An arginine projects from a short helix of the target, a C-C motif chemokine from a cartilaginous fish, and meets both chains of an antibody Fv. All structures and effects described here come from calculation, with no experiment behind them.

Target sequence: MSALRKLVVTLLFSMLMLNMLDDSAFALDCCLRYSNKRLPFRLISGYVQQQSNEICDIDAIVFYTVGDQAICANPDSRWVKVALKLMSKKLEEMSLD

Starting design: VH: QVQLQQSGAELVRPGTSVKISCKASGYDFSRGLMGWVKQRPGHGLEWIGDITPRNGKTNYNEKFKGKATLTADTSSSTAYMQLSSLTSEDSAVYFCATEIYDTTYWGQGTTLTVSS VL: DIQMTQSSSSFSVSLGDRTTITCKASEDLHGYLAWFQQKPGNAPRLLISGSTDLETGVPSRFSGSGSGKDYTLSITSLQTEDVATYYCQQTKTKVLTFGGGTKLEIK

Backbone model:
């Protein structure tokens, strides 16, 4: 309601849009479209699963790189399924050590 | 637009150390992974290691542990490789290379000659 | 470490011909393989990532294929500017490894 609240919301939204300068389909803290790039397994530091909702209307795997960048990946892509399988195997091996 | 500018050629004596620099421009240095590669005359390419400038984390080829030390200065967008206890086997061209997503960009190379 | 083998160290190929360069890994790479071109006096240049993904600005006569342990770089209609050494690189593990290189020459 206040002008300050509107200004803060506008600034936050603008800063989110500026973060898309990294060829990211990532906005509003979610993926809006998929990257066309295959991310090397060695550069993946982690991931989260995005389920579609009213704002973020696609399912995605959000990979995070060692450089702390978000990469939006299609869960149905073969390379994504392979990457997730390798991540799962790596974590299992670390727990056995 | 991405550019990696390496320091100039070095002629050094055995047993000394050398520090090669790689200055990055045209991208956010903290987001890349900076690697280093050795190429001896008549030999192929050999990965030395890499550094994540954002947090200073390194991965080394076991062959180069104790030989190479990788550092990065995010304020100057510059990566460094120090080679210690130099021998004639260290004479080579050394490249820095940054990985950004699925793309790799290379420096121009730095020739190191270790001569008595 | 994953060992990368390029069985041929050099080829002589006629201008305009098709050629292939092969690369074999000691374990399954799951497509995590790159191809680089290097001309004398220059740094390597990325041609293909993810075994098949052509880098921006690389001519379409270059293509990559393969799976598991066996990968191939193909060059159709060879040009004089394609005279170079070609390296494969596995990108699966933390420590990268290269093949020994294949030098391509014109007859």
């Amino acid at each position: 309601m206040s002008a300050l609240r509107k200004l803060v919301v506008t600034l936050l939204f603008s800063m989110l849009m500026l973060n898309m300068l990294d060829d990211s389909a990532f906005a509003l803290d979610c993926c809006l479209r998929y990257s066309n790039k295959r991310l090397p397994f060695r550069l993946i530091s982690g991931y989260v699963q995005q389920q579609s909702n009213e704002i973020c209307d696609i399912d995605a795997i959000v990979f995070y790189t060692v450089g702390d960048q978000a990469i939006c990946a299609n869960p149905d892509s073969r390379w994504v399924k392979v990457a997730l399988k390798l991540m799962s195997k790596k974590l299992e091996e670390m727990s056995l050590d | 637009q991405v550019q990696l500018q390496q320091s100039g050629a070095e002629l050094v004596r055995p047993g000394t150390s050398v520090k090669i620099s790689c200055k990055a421009s045209g991208y956010d240095f903290s987001r890349g992974l900076m690697g280093w590669v050795k190429q001896r005359p008549g030999h192929g390419l050999e990965w030395i290691g890499d550094i994540t400038p954002r947090n200073g984390k390194t991965n080394y080829n076991e062959k180069f542990k104790g030989k190479a030390t990788l550092t990065a200065d995010t304020s100057s967008s510059t990566a460094y490789m120090q080679l210690s206890s130099l021998t004639s086997e260290d004479s080579a061209v050394y490249f820095c290379a940054t990985e950004i997503y699925d793309t790799t960009y290379w420096g121009q190379g730095t020739t190191l000659t270790v001569s008595s | 470490d994953i060992q990368m083998t390029q069985s041929s160290s050099s080829f002589s190929v006629s201008l305009g011909d098709r050629t292939t360069i092969t690369c074999k890994a000691s374990e399954d790479l799951h497509g995590y393989l790159a191809w680089f071109q290097q001309k004398p006096g220059n740094a390597p240049r990325l041609l293909i990532s993810g075994s098949t993904d052509l880098e921006t600005g690389v001519p379409s006569r270059f293509s990559g294929s393969g799976s598991g342990k066996d990968y191939t770089l193909s060059i159709t209609s060879l040009q004089t500017e394609d005279v170079a050494t070609y390296y494969c690189q596995q990108t699966k593990t933390k420590v990268l490894t290269f093949g020994g290189g294949t030098k391509l020459e014109i007859k």

Numbering is sequential along each chain. Antibody residues are marked heavy or light, and all others belong to the target. That arginine, Arg42, starts out salt-bridged to heavy Asp50 and Glu99. The heavy chain also reaches Lys37, Leu43, Val66, Asp68, Gln69 and Ile71, while the light chain covers Arg38, Pro40, Phe41, Val82 and Leu86. Each step modifies the working design, the best so far.

What happens on changing heavy leucine 33 to valine, threonine 52 to isoleucine and tyrosine 101 to leucine?

Prediction: binding is greatly improved, and all three substitutions are kept. Heavy Leu101 in CDR-H3 gives up the tyrosine's hydrogen bond to Gln69 but stays against Lys37 and Ile71, while neighbouring heavy Asp102 and Thr103 gain hydrogen bonds to Arg38 and Lys37. Heavy Ile52 offers Val66 a more hydrophobic partner, and heavy Val33 loosens contact with Leu43. The loop may settle better, though no substitution earns the credit alone.

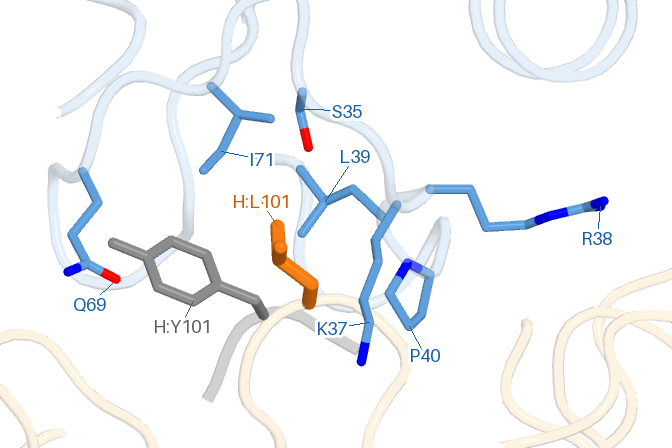
Heavy tyrosine 101 to leucine near Lys37, Gln69 and Ile71, with the old side chain gray, the new orange and the target blue. Throughout, dashed lines are the polar contacts of just the one model drawn; the text goes by what most predictions agree on, which may be fewer bonds.

How does the design respond to heavy aspartate 50 to tyrosine and glutamate 99 to methionine?

Prediction: binding is sharply reduced. Both carboxylates paired with Arg42, and without them no reliable pose emerges. Neutral replacements probably leave its positive charge uncompensated.

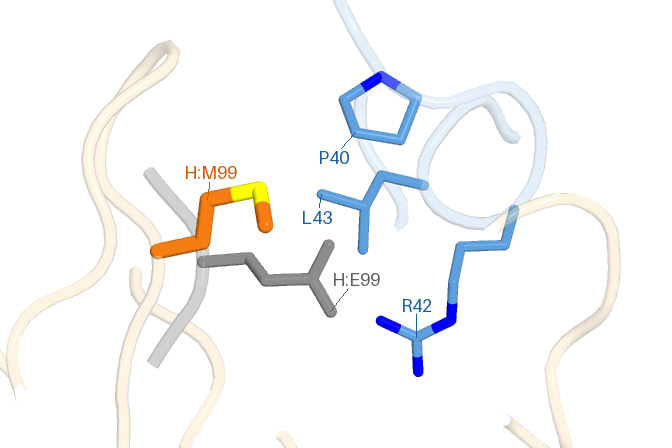
Heavy glutamate 99 to methionine, overlaid on the earlier pose beside Arg42 and Leu43.

What about heavy arginine 31 to histidine and aspartate 102 to glycine, with light tyrosine 32 to serine and threonine 52 to valine?

Prediction: a large reduction in binding. Light Tyr32 in CDR-L1 covered Pro40, Phe41 and Leu86, whereas serine only grazes Phe41. Heavy Gly102 loses hold of Arg38, and heavy His31 drops a hydrogen bond to the Asp68 backbone. Light position 52 stays marginal. Lost packing is a plausible cause.

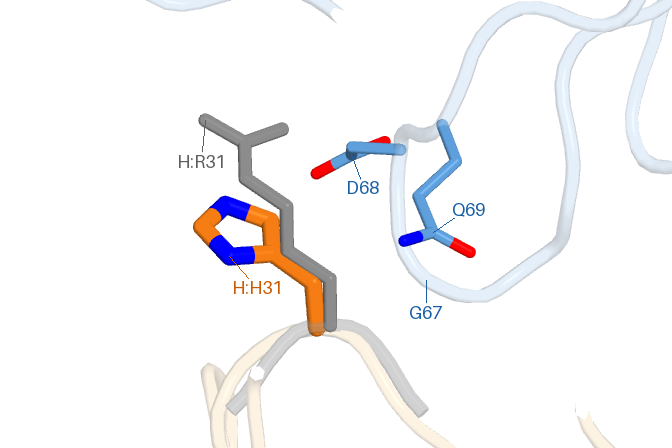
Heavy arginine 31 to histidine beside Gly67, Asp68 and Gln69.

Suppose we change light tyrosine 32 to isoleucine, threonine 91 to tryptophan and lysine 94 to glutamine?

Prediction: binding is much reduced, and the complex cannot be placed with confidence. Light Thr91 in CDR-L3 only skimmed Pro40, Phe41 and Arg42, and tryptophan may be too large there. The substitutions facing Phe41 and Arg42 on either side could also contribute.

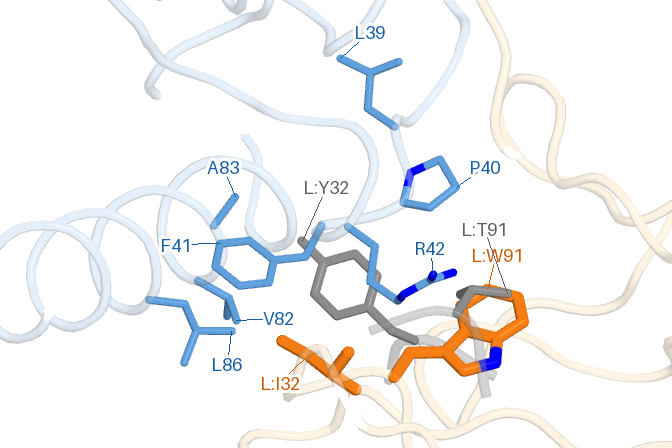
Light tyrosine 32 to isoleucine and threonine 91 to tryptophan near Pro40, Phe41 and Arg42.

What follows from light tyrosine 32 to arginine and glycine 50 to arginine?

Prediction: binding is strongly reduced, with no dependable pose. One arginine replaces a ring on a hydrophobic patch, and the other adds bulk where glycine just brushed Arg38. Charge repulsion from this basic stretch is a reasonable suspicion.

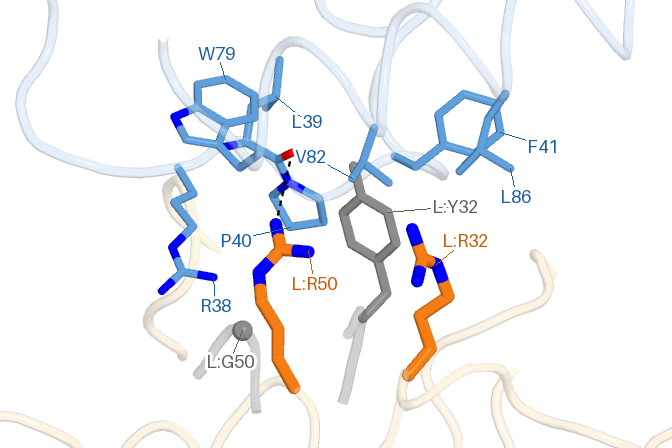
Light tyrosine 32 to arginine and glycine 50 to arginine near Arg38, Pro40 and Phe41.

And heavy aspartate 50 to threonine and leucine 101 to phenylalanine, with light tyrosine 32 to glutamate?

Prediction: binding is reduced. Heavy Thr50 loses the bridge to Arg42, while heavy Phe101 keeps leucine's partners. Light Glu32 leaves Leu86 and gains a salt bridge to Arg38, but light Asp53 and Glu55 lose theirs to Arg38 and Lys37. The new acid apparently cannot repay these losses.

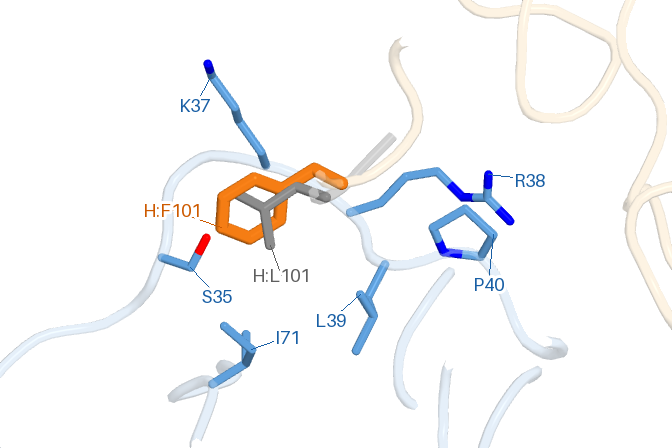
Heavy leucine 101 to phenylalanine beside Lys37 and Ile71.

What comes of heavy glutamate 99 to leucine, aspartate 102 to glycine and threonine 103 to alanine, plus light leucine 96 to histidine?

Prediction: binding is severely reduced, and the pose becomes uncertain. The original heavy residues bonded to Arg42, Arg38 and Lys37 respectively, and light Leu96 lay against Arg42. Stripping polar side chains from CDR-H3 likely suits this basic surface poorly.

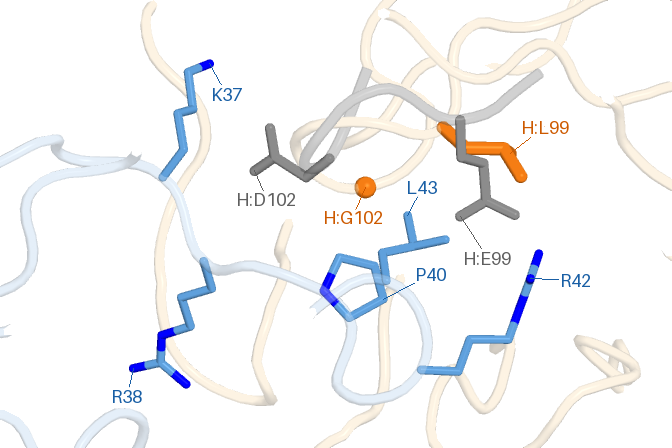
Heavy glutamate 99 to leucine and aspartate 102 to glycine near Arg38 and Arg42.

Where do heavy arginine 31 to tyrosine and arginine 54 to asparagine lead, together with light glutamate 55 to serine?

Prediction: to greatly reduced binding. Salt bridges vanish from heavy position 54 to Asp68 and from light position 55 to Lys37. Heavy Tyr31 still meets Gln69 but loses the Asp68 backbone bond. The pose shifts and CDR-H3 contacts with Lys37 and Arg38 slip away, suggesting a cumulative cost.

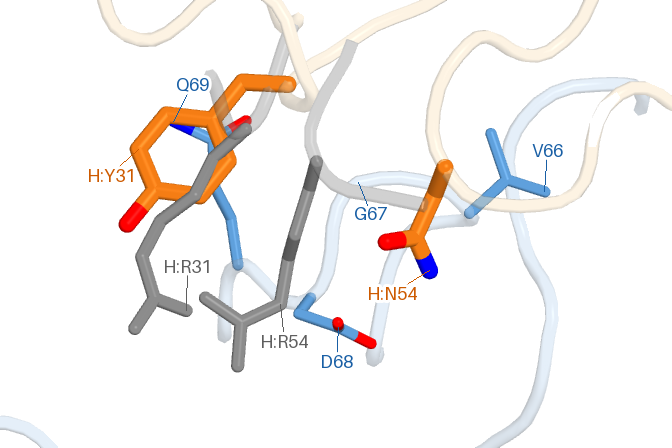
Heavy arginine 31 to tyrosine and arginine 54 to asparagine near Asp68 and Gln69.

What do heavy serine 30 to threonine and light tyrosine 32 to phenylalanine do?

Prediction: binding is improved, and both join the working design. Light Phe32 still covers Pro40, Phe41 and Leu86, so the hydroxyl seems dispensable on this nonpolar patch. Heavy Thr30 just reaches Gly67. Elsewhere, heavy Val33 and Leu101 gain packing on Leu43 and Leu39, heavy Arg54 trades its Asp68 bridge for the Val66 backbone, and heavy Asp102 releases Arg38. Either substitution could be responsible.

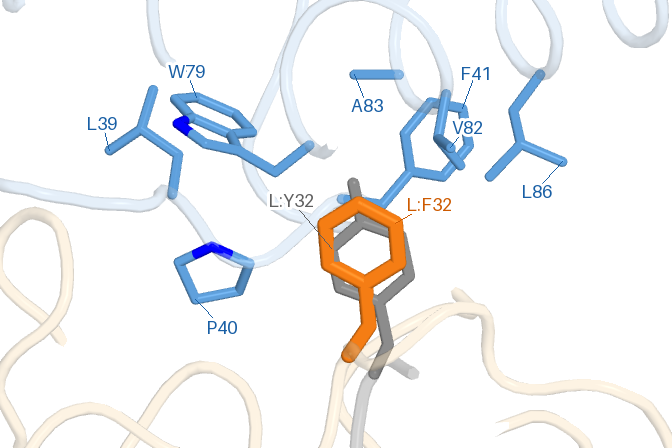
Light tyrosine 32 to phenylalanine beside Pro40, Phe41 and Leu86.

How about light phenylalanine 32 to isoleucine, aspartate 53 to proline and leucine 96 to proline?

Prediction: binding is essentially unchanged, so the working design stands. Light Ile32 holds Pro40 and Phe41 but not Leu86. Light Pro53 rests on Arg38 without a salt bridge, and light Pro96 still meets Arg42. New contacts, including a heavy Leu101 backbone bond to Gln69, may offset the losses. In this setting, light position 32 can do without a ring.

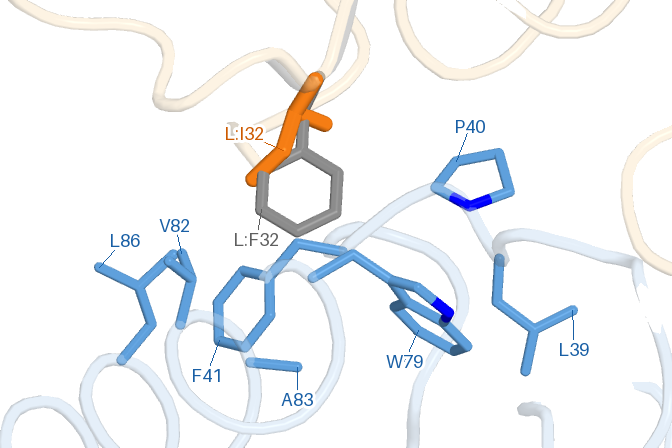
Light phenylalanine 32 to isoleucine beside Pro40, Phe41 and Leu86.

What results from heavy isoleucine 52 to leucine, with light phenylalanine 32 to leucine and lysine 94 to glutamine?

Prediction: binding is heavily reduced. Heavy Leu52 keeps Val66, and light Gln94 still hydrogen-bonds to Arg42, now to its backbone. Light Leu32, however, retains only Phe41, light His30 leaves Val82, and heavy Leu101 loses Leu39 and Gln69. Thinner packing across both chains may explain the drop.

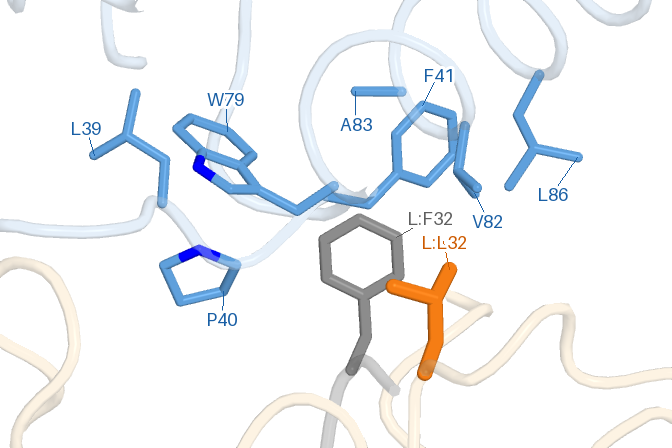
Light phenylalanine 32 to leucine beside Pro40, Phe41 and Leu86.

Now take heavy valine 33 to tryptophan, with light histidine 30 to methionine, phenylalanine 32 to tryptophan and lysine 94 to tyrosine. What happens?

Prediction: binding is far reduced, and no trustworthy arrangement is found. These positions respectively met Leu43, the Val82 and Leu86 pair, the Phe41 patch and Arg42. Three bulkier aromatics may overcrowd surfaces already in contact.

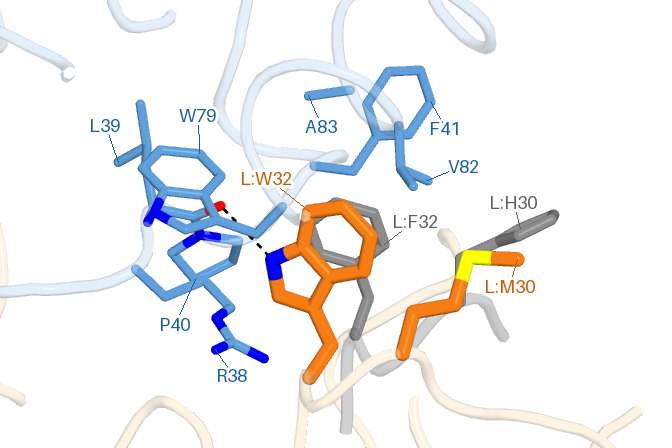
Light phenylalanine 32 to tryptophan and histidine 30 to methionine near Phe41 and Val82.

What is the effect of heavy threonine 30 to alanine, arginine 54 to glycine and leucine 101 to tyrosine, with light aspartate 53 to asparagine?

Prediction: binding is about the same, and nothing is adopted. Heavy Ala30 and Gly54 make no lasting contact, and heavy Tyr101 keeps Lys37 and Ile71 but loses Leu39 and Gln69. Light Asn53 replaces the Arg38 salt bridge with a hydrogen bond, while heavy Asp102 moves from Lys37 back to Arg38. The contacts do not fully explain why these losses cost so little.

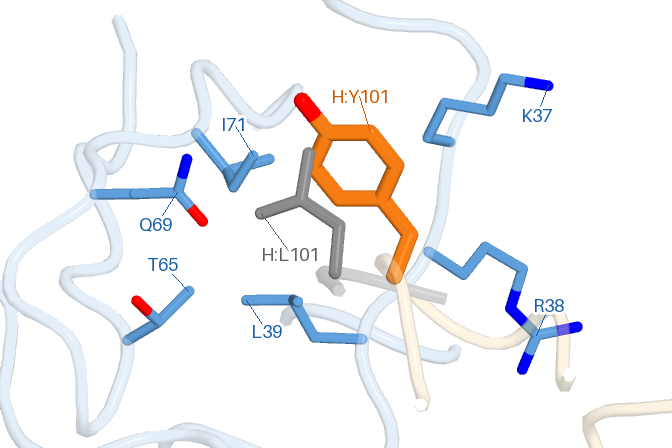
Heavy leucine 101 to tyrosine near Lys37, Leu39, Gln69 and Ile71.

What if we combine heavy arginine 31 to tyrosine with light glycine 50 to glutamate, aspartate 53 to glutamine and leucine 96 to tyrosine?

Prediction: binding is reduced by a wide margin. Heavy Tyr31 keeps Gln69, light Glu50 gains packing on Arg38 and Pro40, and light Gln53 forfeits a salt bridge. Light Tyr96 adds a hydrogen bond to Arg42, yet light Thr91 loses its backbone bonds to Phe41 and Arg42. The larger side chains may pry this pairing apart.

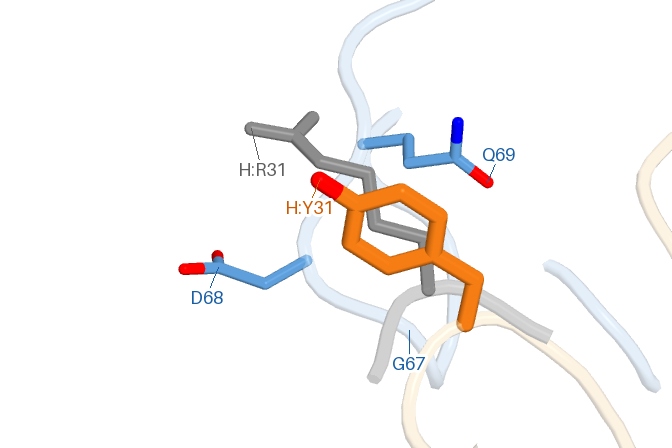
Heavy arginine 31 to tyrosine beside Gly67, Asp68 and Gln69.

How does heavy arginine 31 to histidine fare alongside light leucine 29 to isoleucine, threonine 91 to histidine and valine 95 to arginine?

Prediction: binding is improved, and all four are kept. Heavy His31 adds a hydrogen bond to Gln69, while light His91 preserves the Pro40 packing and backbone pairing. Light Ile29 and Arg95 make no steady contact, and light Phe32 loses Leu86. The new bond may help, but heavy His31 also appeared in a much poorer combination, so context matters.

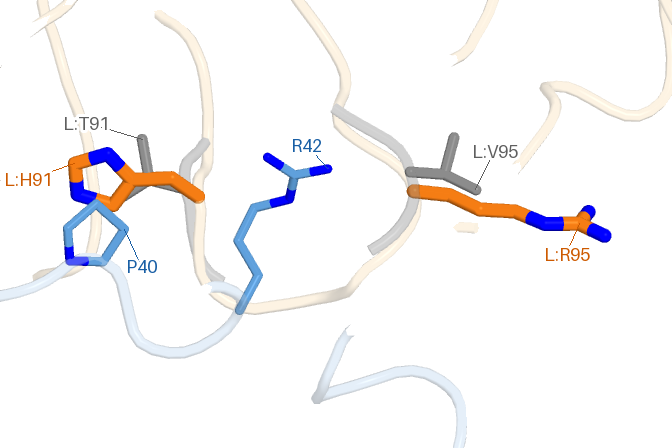
Light threonine 91 to histidine and valine 95 to arginine near Pro40 and Arg42.

This is the best design overall, with a confidently modelled interface and predicted binding greatly improved over the start.

Final design: VH: QVQLQQSGAELVRPGTSVKISCKASGYDFTHGVMGWVKQRPGHGLEWIGDIIPRNGKTNYNEKFKGKATLTADTSSSTAYMQLSSLTSEDSAVYFCATEILDTTYWGQGTTLTVSS VL: DIQMTQSSSSFSVSLGDRTTITCKASEDIHGFLAWFQQKPGNAPRLLISGSTDLETGVPSRFSGSGSGKDYTLSITSLQTEDVATYYCQQHKTKRLTFGGGTKLEIK

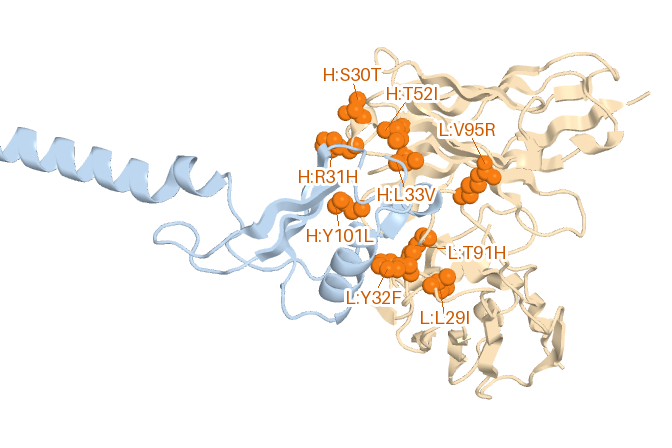
The whole final complex, target pale blue and antibody pale orange, with side chains that differ from the start as orange spheres.

What, then, does this target want? The predictions favor acids at heavy 50 and 99 around Arg42, with light residues 91 to 94 hydrogen-bonding through their backbone to Phe41 and Arg42. They favor a hydrophobic side chain at light 32, preferably phenylalanine, over Pro40 and Phe41, and light His30 against Val82 and Leu86. Heavy Val33, Ile52 and Leu101 supply moderate-sized packing on Leu43, Val66 and the Leu39 and Ile71 surface, while heavy His31 offers Gln69 a polar partner. The bridge from light Asp53 and the contacts of heavy Arg54 appear more negotiable.

Although substitutions always came in groups, the predictions argue against removing the acids at Arg42, replacing heavy Asp102 or light Lys94, making light 32 tiny or charged, enlarging light Gly50, and crowding the interface with tryptophan.